How does a small antibody domain hold on to a surface where oily side chains lie among acids, bases and exposed backbone? Covering the oily groups is favorable, but any polar group buried along with them loses its water and needs a new partner. That is the problem posed by this site on a YopX protein domain-containing protein from Kurthia, and the binder is a nanobody.

The target sequence is: MFKIEFIEEGISIRKIILKNLKTCTEEICFDHTMLLSFRNFRFMEIGETYCCKLFLSGKVTADGETYRFNRYVSIGTQHFCEIVNFKGDIYYIEDFHMKNHCKFIRFHVERKDLIQVGEIIHPILSE

The starting nanobody is: QVQLQESGGGLVQPGGSLRLSCAASGSISDVYPVGWYRQAPGKQREPVAISFTINLILYAEPVKGRFTISRDNAQNKVYLQMNSLKPEDTAVYYCWLLLPDGLDFSWGQGTQVTVSS

Modelled complex:
Amino acid sequence: MFKIEFIEEGISIRKIILKNLKTCTEEICFDHTMLLSFRNFRFMEIGETYCCKLFLSGKVTADGETYRFNRYVSIGTQHFCEIVNFKGDIYYIEDFHMKNHCKFIRFHVERKDLIQVGEIIHPILSE
Amino acid sequence: QVQLQESGGGLVQPGGSLRLSCAASGSISDVYPVGWYRQAPGKQREPVAISFTINLILYAEPVKGRFTISRDNAQNKVYLQMNSLKPEDTAVYYCWLLLPDGLDFSWGQGTQVTVSS
């Protein structure tokens, strides 16, 4: 569960600050759902709480942060690896990053993006 | 800040094709979103295509199946291949790039696409 602390509106992209209510981690992430899309995250309001899934863009590197592999998961029509840091923060990466049966991954995060809010899945994952 | 320059627009008959190019003045990365918007006379700008990653691409419903976004990070270029063009596609087309630190885009001048018999 995440509380929406801040929304900064751009022309086509929103910057969202979330607080993970279980781990108290503050997250800076982006909402790429189009203003003209019927399935978007514009219903989010500051101060409200939602179940959110965060996608990590980045690279596997030896000096990256350590994450534990939890499970493979499908979100919409796409497949991801669910990974967890030591604080218990849960994230999603593209499944090609994981080598077979590894328990851990070192990952350098460049950007975090919202891919699901409540029951609404990012449109790019539904095609 | 990265500067963007669109090119490749023009006049084309319905059913024709055009390839738009967008040259970036700085490095682009395969982890940063790039995209295209268009604006027709008297209408608001609307998204056309977004490359969220090189593997995750979203198209606006009116162009799905007809338009293809691609990028060449080595040449710092973004492309929009437009096939089966319709009069409704007449607009100025703009490219954009999400900057590493957040929301700001570099806006170019756009390139005019006119689809008319």

All structures and effects here are computed rather than measured, with each outcome drawn from comparing how a structure prediction model rates the interfaces. Numbering runs sequentially along each chain and follows no antibody scheme. Replacements are always in the binder, whose variable loops are CDR1, CDR2 and CDR3. Each variant is made from, and judged against, the best design so far, called the parent sequence.

What does V31P+T53A+F105Y do, given that V31 has no steady partner, T53 rests on target F55 and F105 on target I11? Predicted affinity stays about level, and the parent sequence is kept. P31 meets target S57 and makes a backbone hydrogen bond to target R111, while A53 still reaches target F55. Y105 lies against target I13 and hydrogen-bonds to its backbone, but binder W96 loses that residue. Gains and losses may cancel.

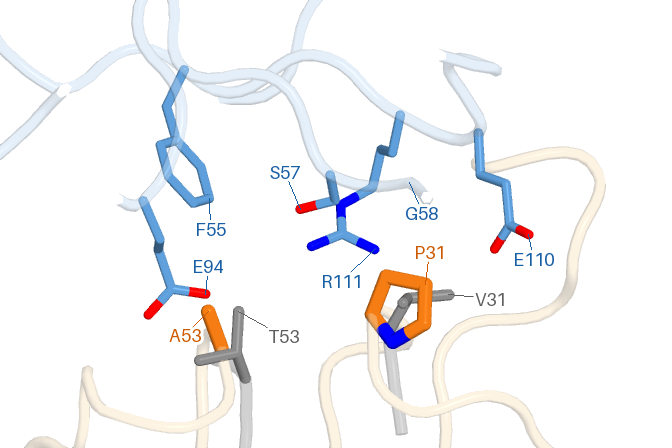
V31P and T53A near target F55, S57 and R111, with old side chains gray, new ones orange and target residues blue. Throughout, dashed lines are the polar contacts of just the one model drawn; the text goes by what most predictions agree on, which may be fewer bonds.

L56 touches target Q78 and I124, L98 touches target I13, and L103 spans target E8, I13 and K15. How does L56I+L98R+L103V compare? It ranks about the same. I56 retains only target I124, and V103 only target K15. R98 extends across target I13, F30 and R111, but its positive charge sits close to that of R111, which may offset the wider reach.

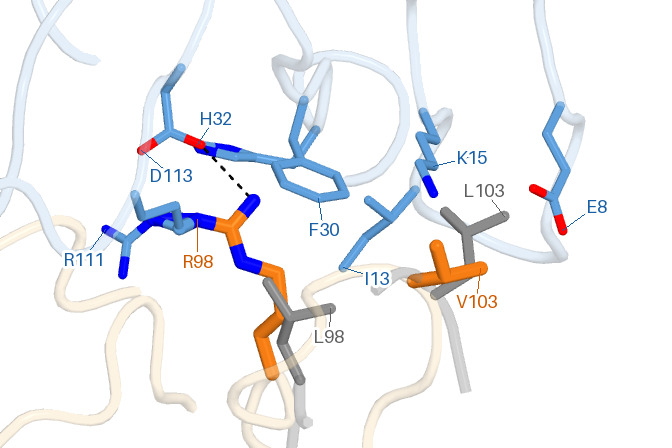
L103V and L98R beside target E8, I13, K15, F30 and R111.

And L56W alone, which puts a large ring where leucine meets target Q78 and I124? Computed binding hardly moves. The tryptophan spreads over target F55, I115, I124 and L125, while binder P47 loses target L36. This hydrophobic patch seems to have room for more bulk without rewarding it.

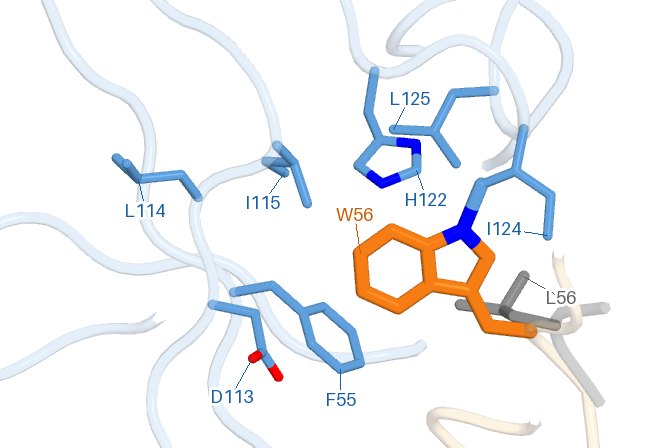
L56W among target F55, I115, I124 and L125.

F52 sits against target H32, F55, D113 and I124, with a backbone hydrogen bond to R111, whereas N55 only grazes target E94 and F96. What follows from F52W+N55A? The predicted effect is neutral. W52 contacts target D113, H122 and I124 but gives up H32, F55 and the backbone bond, and A55 just brushes target E94. Binder V31 picks up target S57 and G58, perhaps making up the difference.

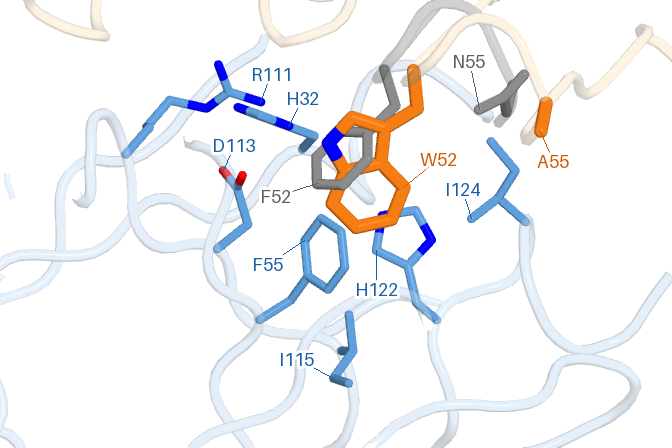
F52W and N55A with target H32, F55, D113, H122 and I124.

I57 is at the very edge of target I124, and F105 leans on target I11. Does I57V+F105K matter? The ranking is essentially unchanged. V57 stays marginal and K105 finds no lasting partner. Elsewhere, binder I50 gains target L35 and binder D104 hydrogen-bonds to the backbone of target I11. The ring at 105 appears dispensable in this setting.

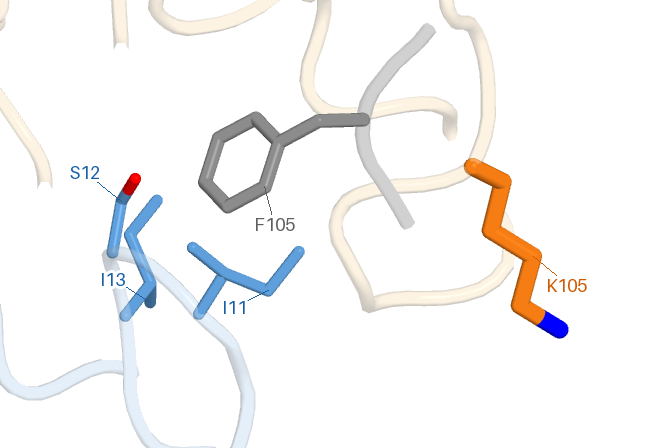
F105K next to target I11, S12 and I13.

What about I50F+L56D, where I50 has no consistent contact and L56 lies on target Q78 and I124? Predicted affinity falls. The model cannot place this variant reliably, so there are no new contacts to interpret. Burying an aspartate against a hydrophobic patch is a plausible cost, though crowding by F50 could also be responsible.

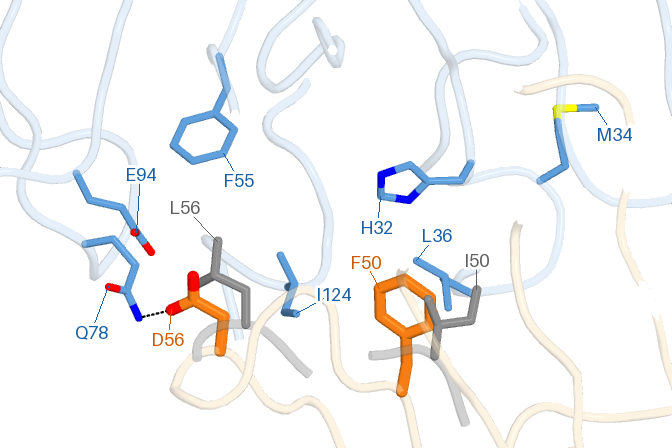
L56D and I50F with target H32, L36, F55, Q78 and I124.

V31Y+L56Y+L58V alters the unengaged V31, the same L56, and L58, which covers target P123 and I124. Which way does it go? Computed binding goes down, and again the binding geometry is uncertain. A shorter side chain at 58 might leave the target's helix less well covered, but the three replacements cannot be separated here.

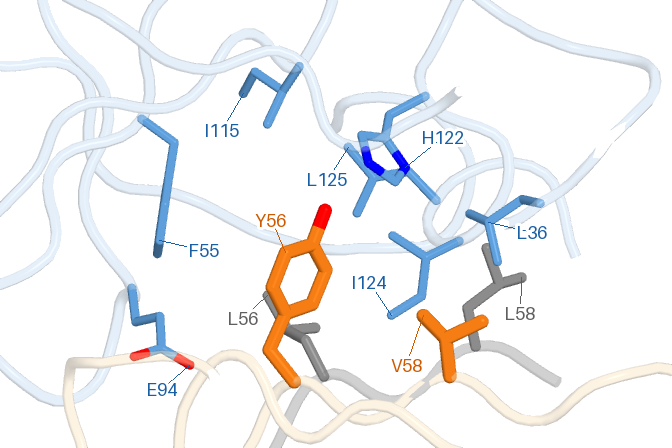
L56Y and L58V near target L36, F55, I124 and L125.

What does V31Y do by itself, at a position with no steady hold on the target? It leaves predicted affinity much as it was. The tyrosine finds no partner either, and binder P47 and W96 lose target L36 and I13, respectively. This suggests that the previous drop involves L56Y, L58V or the combination, rather than V31Y alone.

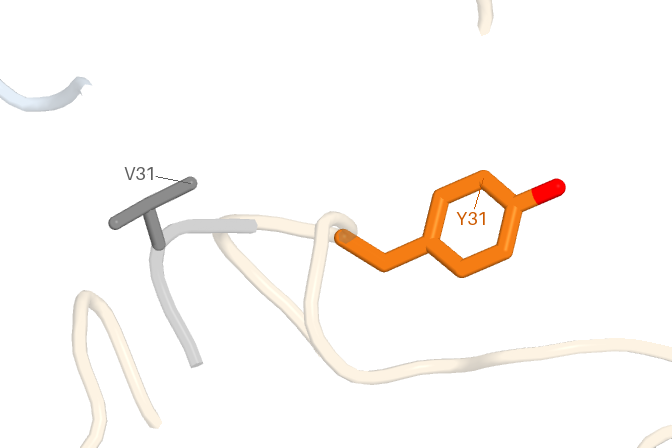
V31Y, with the old binder laid onto the new pose and no target residue close enough to draw.

S29 makes no regular contact, I57 skims target I124, and F105 touches target I11. Where does S29A+I57F+F105Y land? It ranks alongside the parent sequence, which is still the starting design. A29 and F57 remain peripheral. Y105 shifts to target S12 and I13 while binder Y37 loses its hydrogen bond to that serine, possibly an even trade.

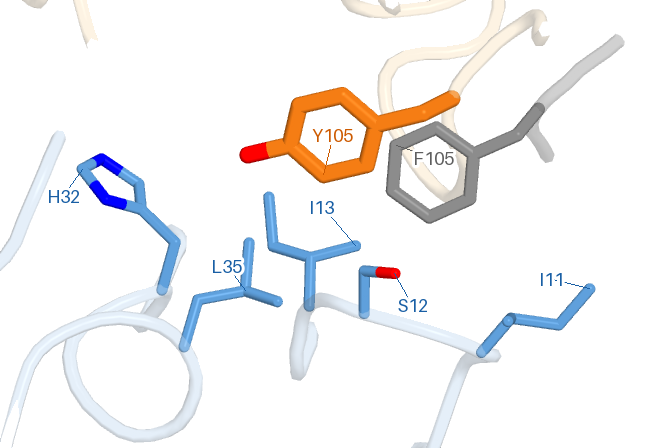
F105Y beside target I11, S12 and I13.

F52L+D101N removes the ring that contacts target H32, F55, D113 and I124, and neutralizes an aspartate with no stable partner. What is the result? Predicted affinity rises sharply, and this variant becomes the parent sequence. L52 keeps only target H32, and N101 lightly brushes target F30. However, binder V31 now meets target S57 and G58, and binder I50 meets target L35.

The smaller leucine may let the surrounding loops settle more closely, and removing a charge may make CDR3 cheaper to shield from water. Neither replacement is tested alone, so the gain belongs to the pair.

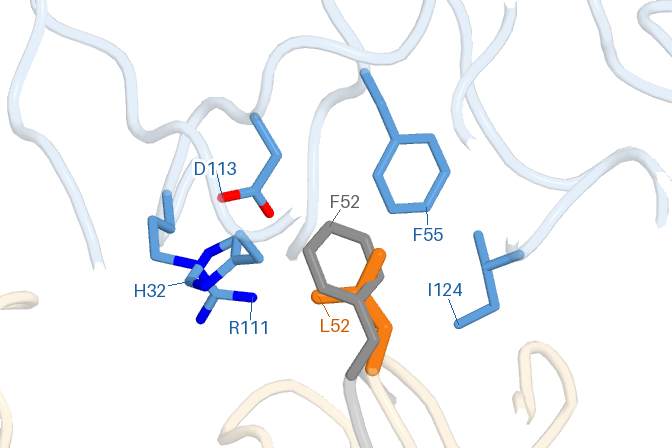
F52L among target H32, F55, R111, D113 and I124.

In this parent sequence, L56 contacts target F55, Q78, I124 and L125, and L58 contacts target L36, P123, I124 and E127. How does L56I+L58K fare? Computed binding holds steady, and the variant is set aside. I56 trades target L125 for F80 and E94. K58 stays on target I124 and hydrogen-bonds to the backbone of P123, which may balance the loss of a salt bridge between binder K64 and target E127.

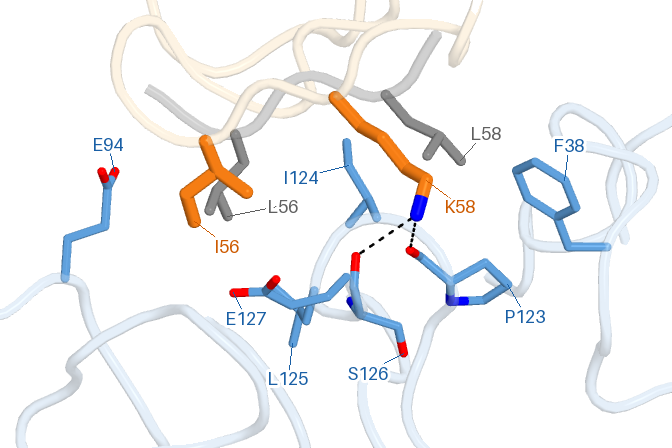
L56I and L58K with target E94, P123, I124, L125 and E127.

I50 now rests on target L35 and L36, I57 grazes target I124, and F105 lies on target I13. What comes of I50L+I57P+F105Y? The predicted effect is negative. L50 leaves the target leucines and scarcely reaches I124, while P57 and Y105 have no steady contacts. Binder N55 also loses a hydrogen bond to target E94. Altered branching at 50 or proline's constraint on the backbone could be disturbing CDR2.

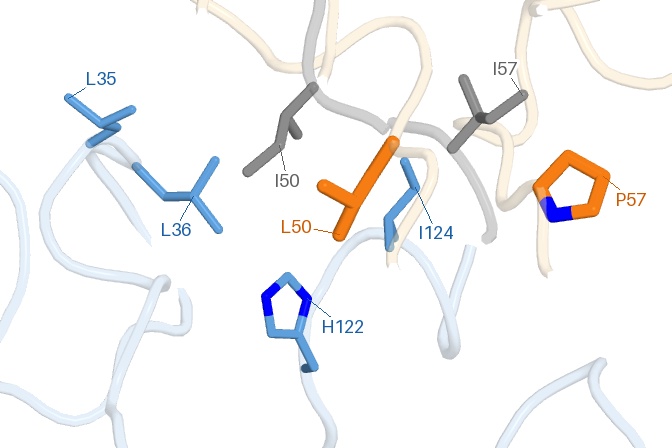
I50L and I57P near target L35, L36, H122 and I124.

What happens with L56I alone, which merely moves a branch in the side chain lying on target F55, Q78, I124 and L125? The variant ranks lower. I56 holds target F55 and I124 and adds E94, but loses Q78 and L125. Leucine's shape seems to fit better here. Since the earlier variants containing L56I are neutral, their other replacements or a different parent sequence may mask the cost.

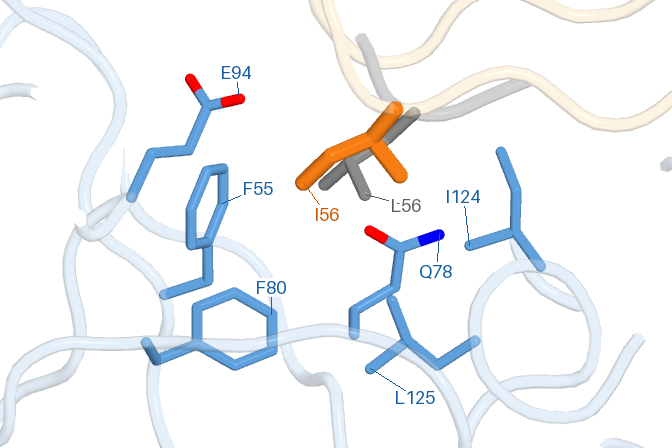
L56I among target F55, Q78, E94, I124 and L125.

L98 makes a hydrophobic contact with target I13. What does a polar side chain, L98Q, do there? Computed binding goes up, and the replacement is carried forward. Q98 still lies against target I13 and adds a hydrogen bond to target H32, while the backbone of binder L52 bonds to target R111. Glutamine probably suits this boundary because its methylene groups preserve packing and its amide satisfies a polar neighbor, without the like-charge problem of the earlier arginine.

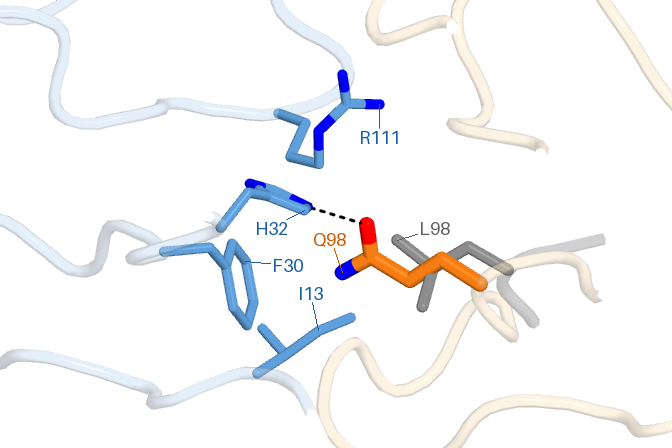
L98Q beside target I13, F30, H32 and R111.

Binder Y32 only just reaches target R111, and I57 is similarly loose against target I124 and E127. Does Y32P+I57V shift anything? Predicted affinity is about the same. Both new residues stay at the margin. Binder V31 loses its packing on target S57, G58 and E110, and binder D30 approaches the like-charged E110, while binder W107 gains target I11. These contacts do not readily explain the unchanged result.

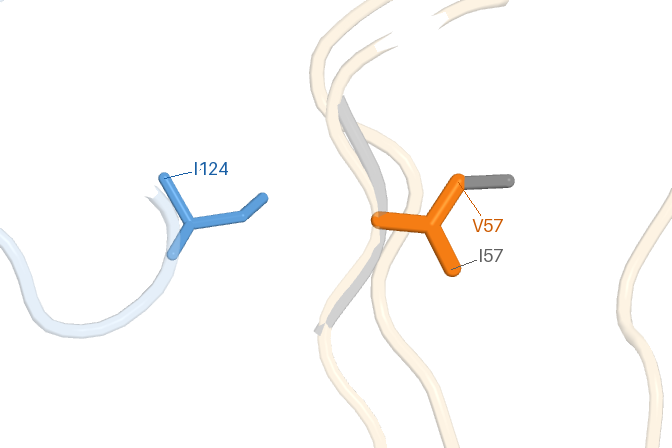
I57V next to target I124.

L52 touches target H32 and bonds through its backbone to target R111, T53 rests on target F55, and both T53 and N55 hydrogen-bond to target E94. What does L52T+T53I+N55R bring? Predicted affinity falls steeply. R55 forms a salt bridge with target E94 and I53 contacts target F55 and D113, but T52 hardly reaches target H32. The whole binder shifts, separating its Y37 from target L35 and its L56 from target F55. A new charge pair apparently cannot repay the disrupted fit, though no single replacement can be blamed.

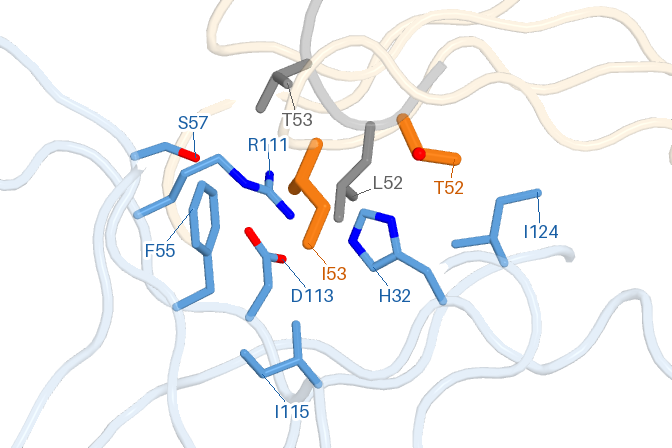
T53I and L52T with target H32, F55, R111 and D113.

How about Y32N+G102S+L103T, when Y32 grazes target R111, G102 grazes target I13 and F30, and L103 lies across target E8, G10, R14 and K15? The predicted effect is positive, giving a new parent sequence. N32 and S102 remain only lightly engaged. T103 hydrogen-bonds to target E8 and fits against G10, I13, R14 and K15, and binder N101 gains a backbone hydrogen bond to target K15. A small hydroxyl-bearing residue plausibly suits these charged strands, but its contribution is not isolated.

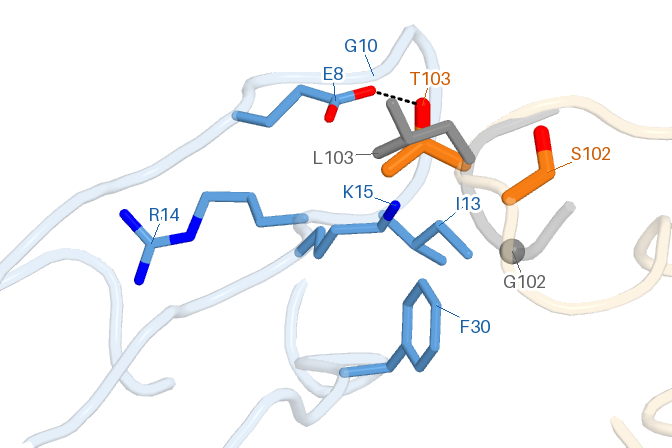
L103T and G102S near target E8, G10, I13, R14, K15 and F30.

S102 makes only glancing contact with target I13 and F30. What happens when S102G restores the glycine? Computed binding goes down, so the serine stays. G102 brushes only target F30, and binder Y37, I50 and W96 all lose target L35. Serine may work indirectly, restraining a loop that glycine leaves more flexible.

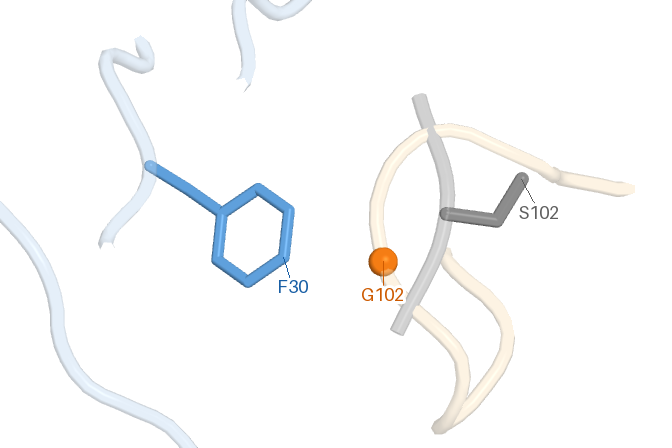
S102G beside target F30.

The best design overall therefore carries Y32N+F52L+L98Q+D101N+G102S+L103T. It ranks far higher than the start, and its interface is predicted with confidence.

Its sequence is: QVQLQESGGGLVQPGGSLRLSCAASGSISDVNPVGWYRQAPGKQREPVAISLTINLILYAEPVKGRFTISRDNAQNKVYLQMNSLKPEDTAVYYCWLQLPNSTDFSWGQGTQVTVSS

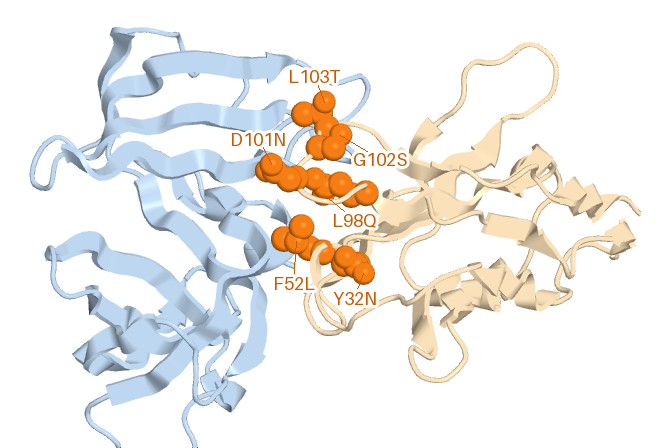
The whole final complex, with the target pale blue, the binder pale orange and side chains that differ from the start as orange spheres.

What, then, does this target want from a binder? The predictions favor well-shaped aliphatic side chains in CDR2: I50 on target H32, L35 and L36, L52 on target H32, L56 on the patch around target F55 and I124, and L58 on target P123 and I124. Around them they favor neutral hydrogen-bonding groups, with T53 and N55 facing target E94, Q98 facing target H32, T103 facing target E8 and framework Y37 facing target S12. The backbones of binder V31 and L52 hold target R111, that of N101 holds target K15, and binder K64 pairs with target E127. Serine is preferred to glycine at binder position 102, despite its slight contact.

Larger aromatic residues bring no predicted gain in the variants tried. The clearest things to avoid are L56I on its own and a return to glycine at 102. The combined variants also argue, less directly, against aspartate or tyrosine at 56, valine at 58, proline at 57, replacing I50, and remodelling positions 52, 53 and 55 together.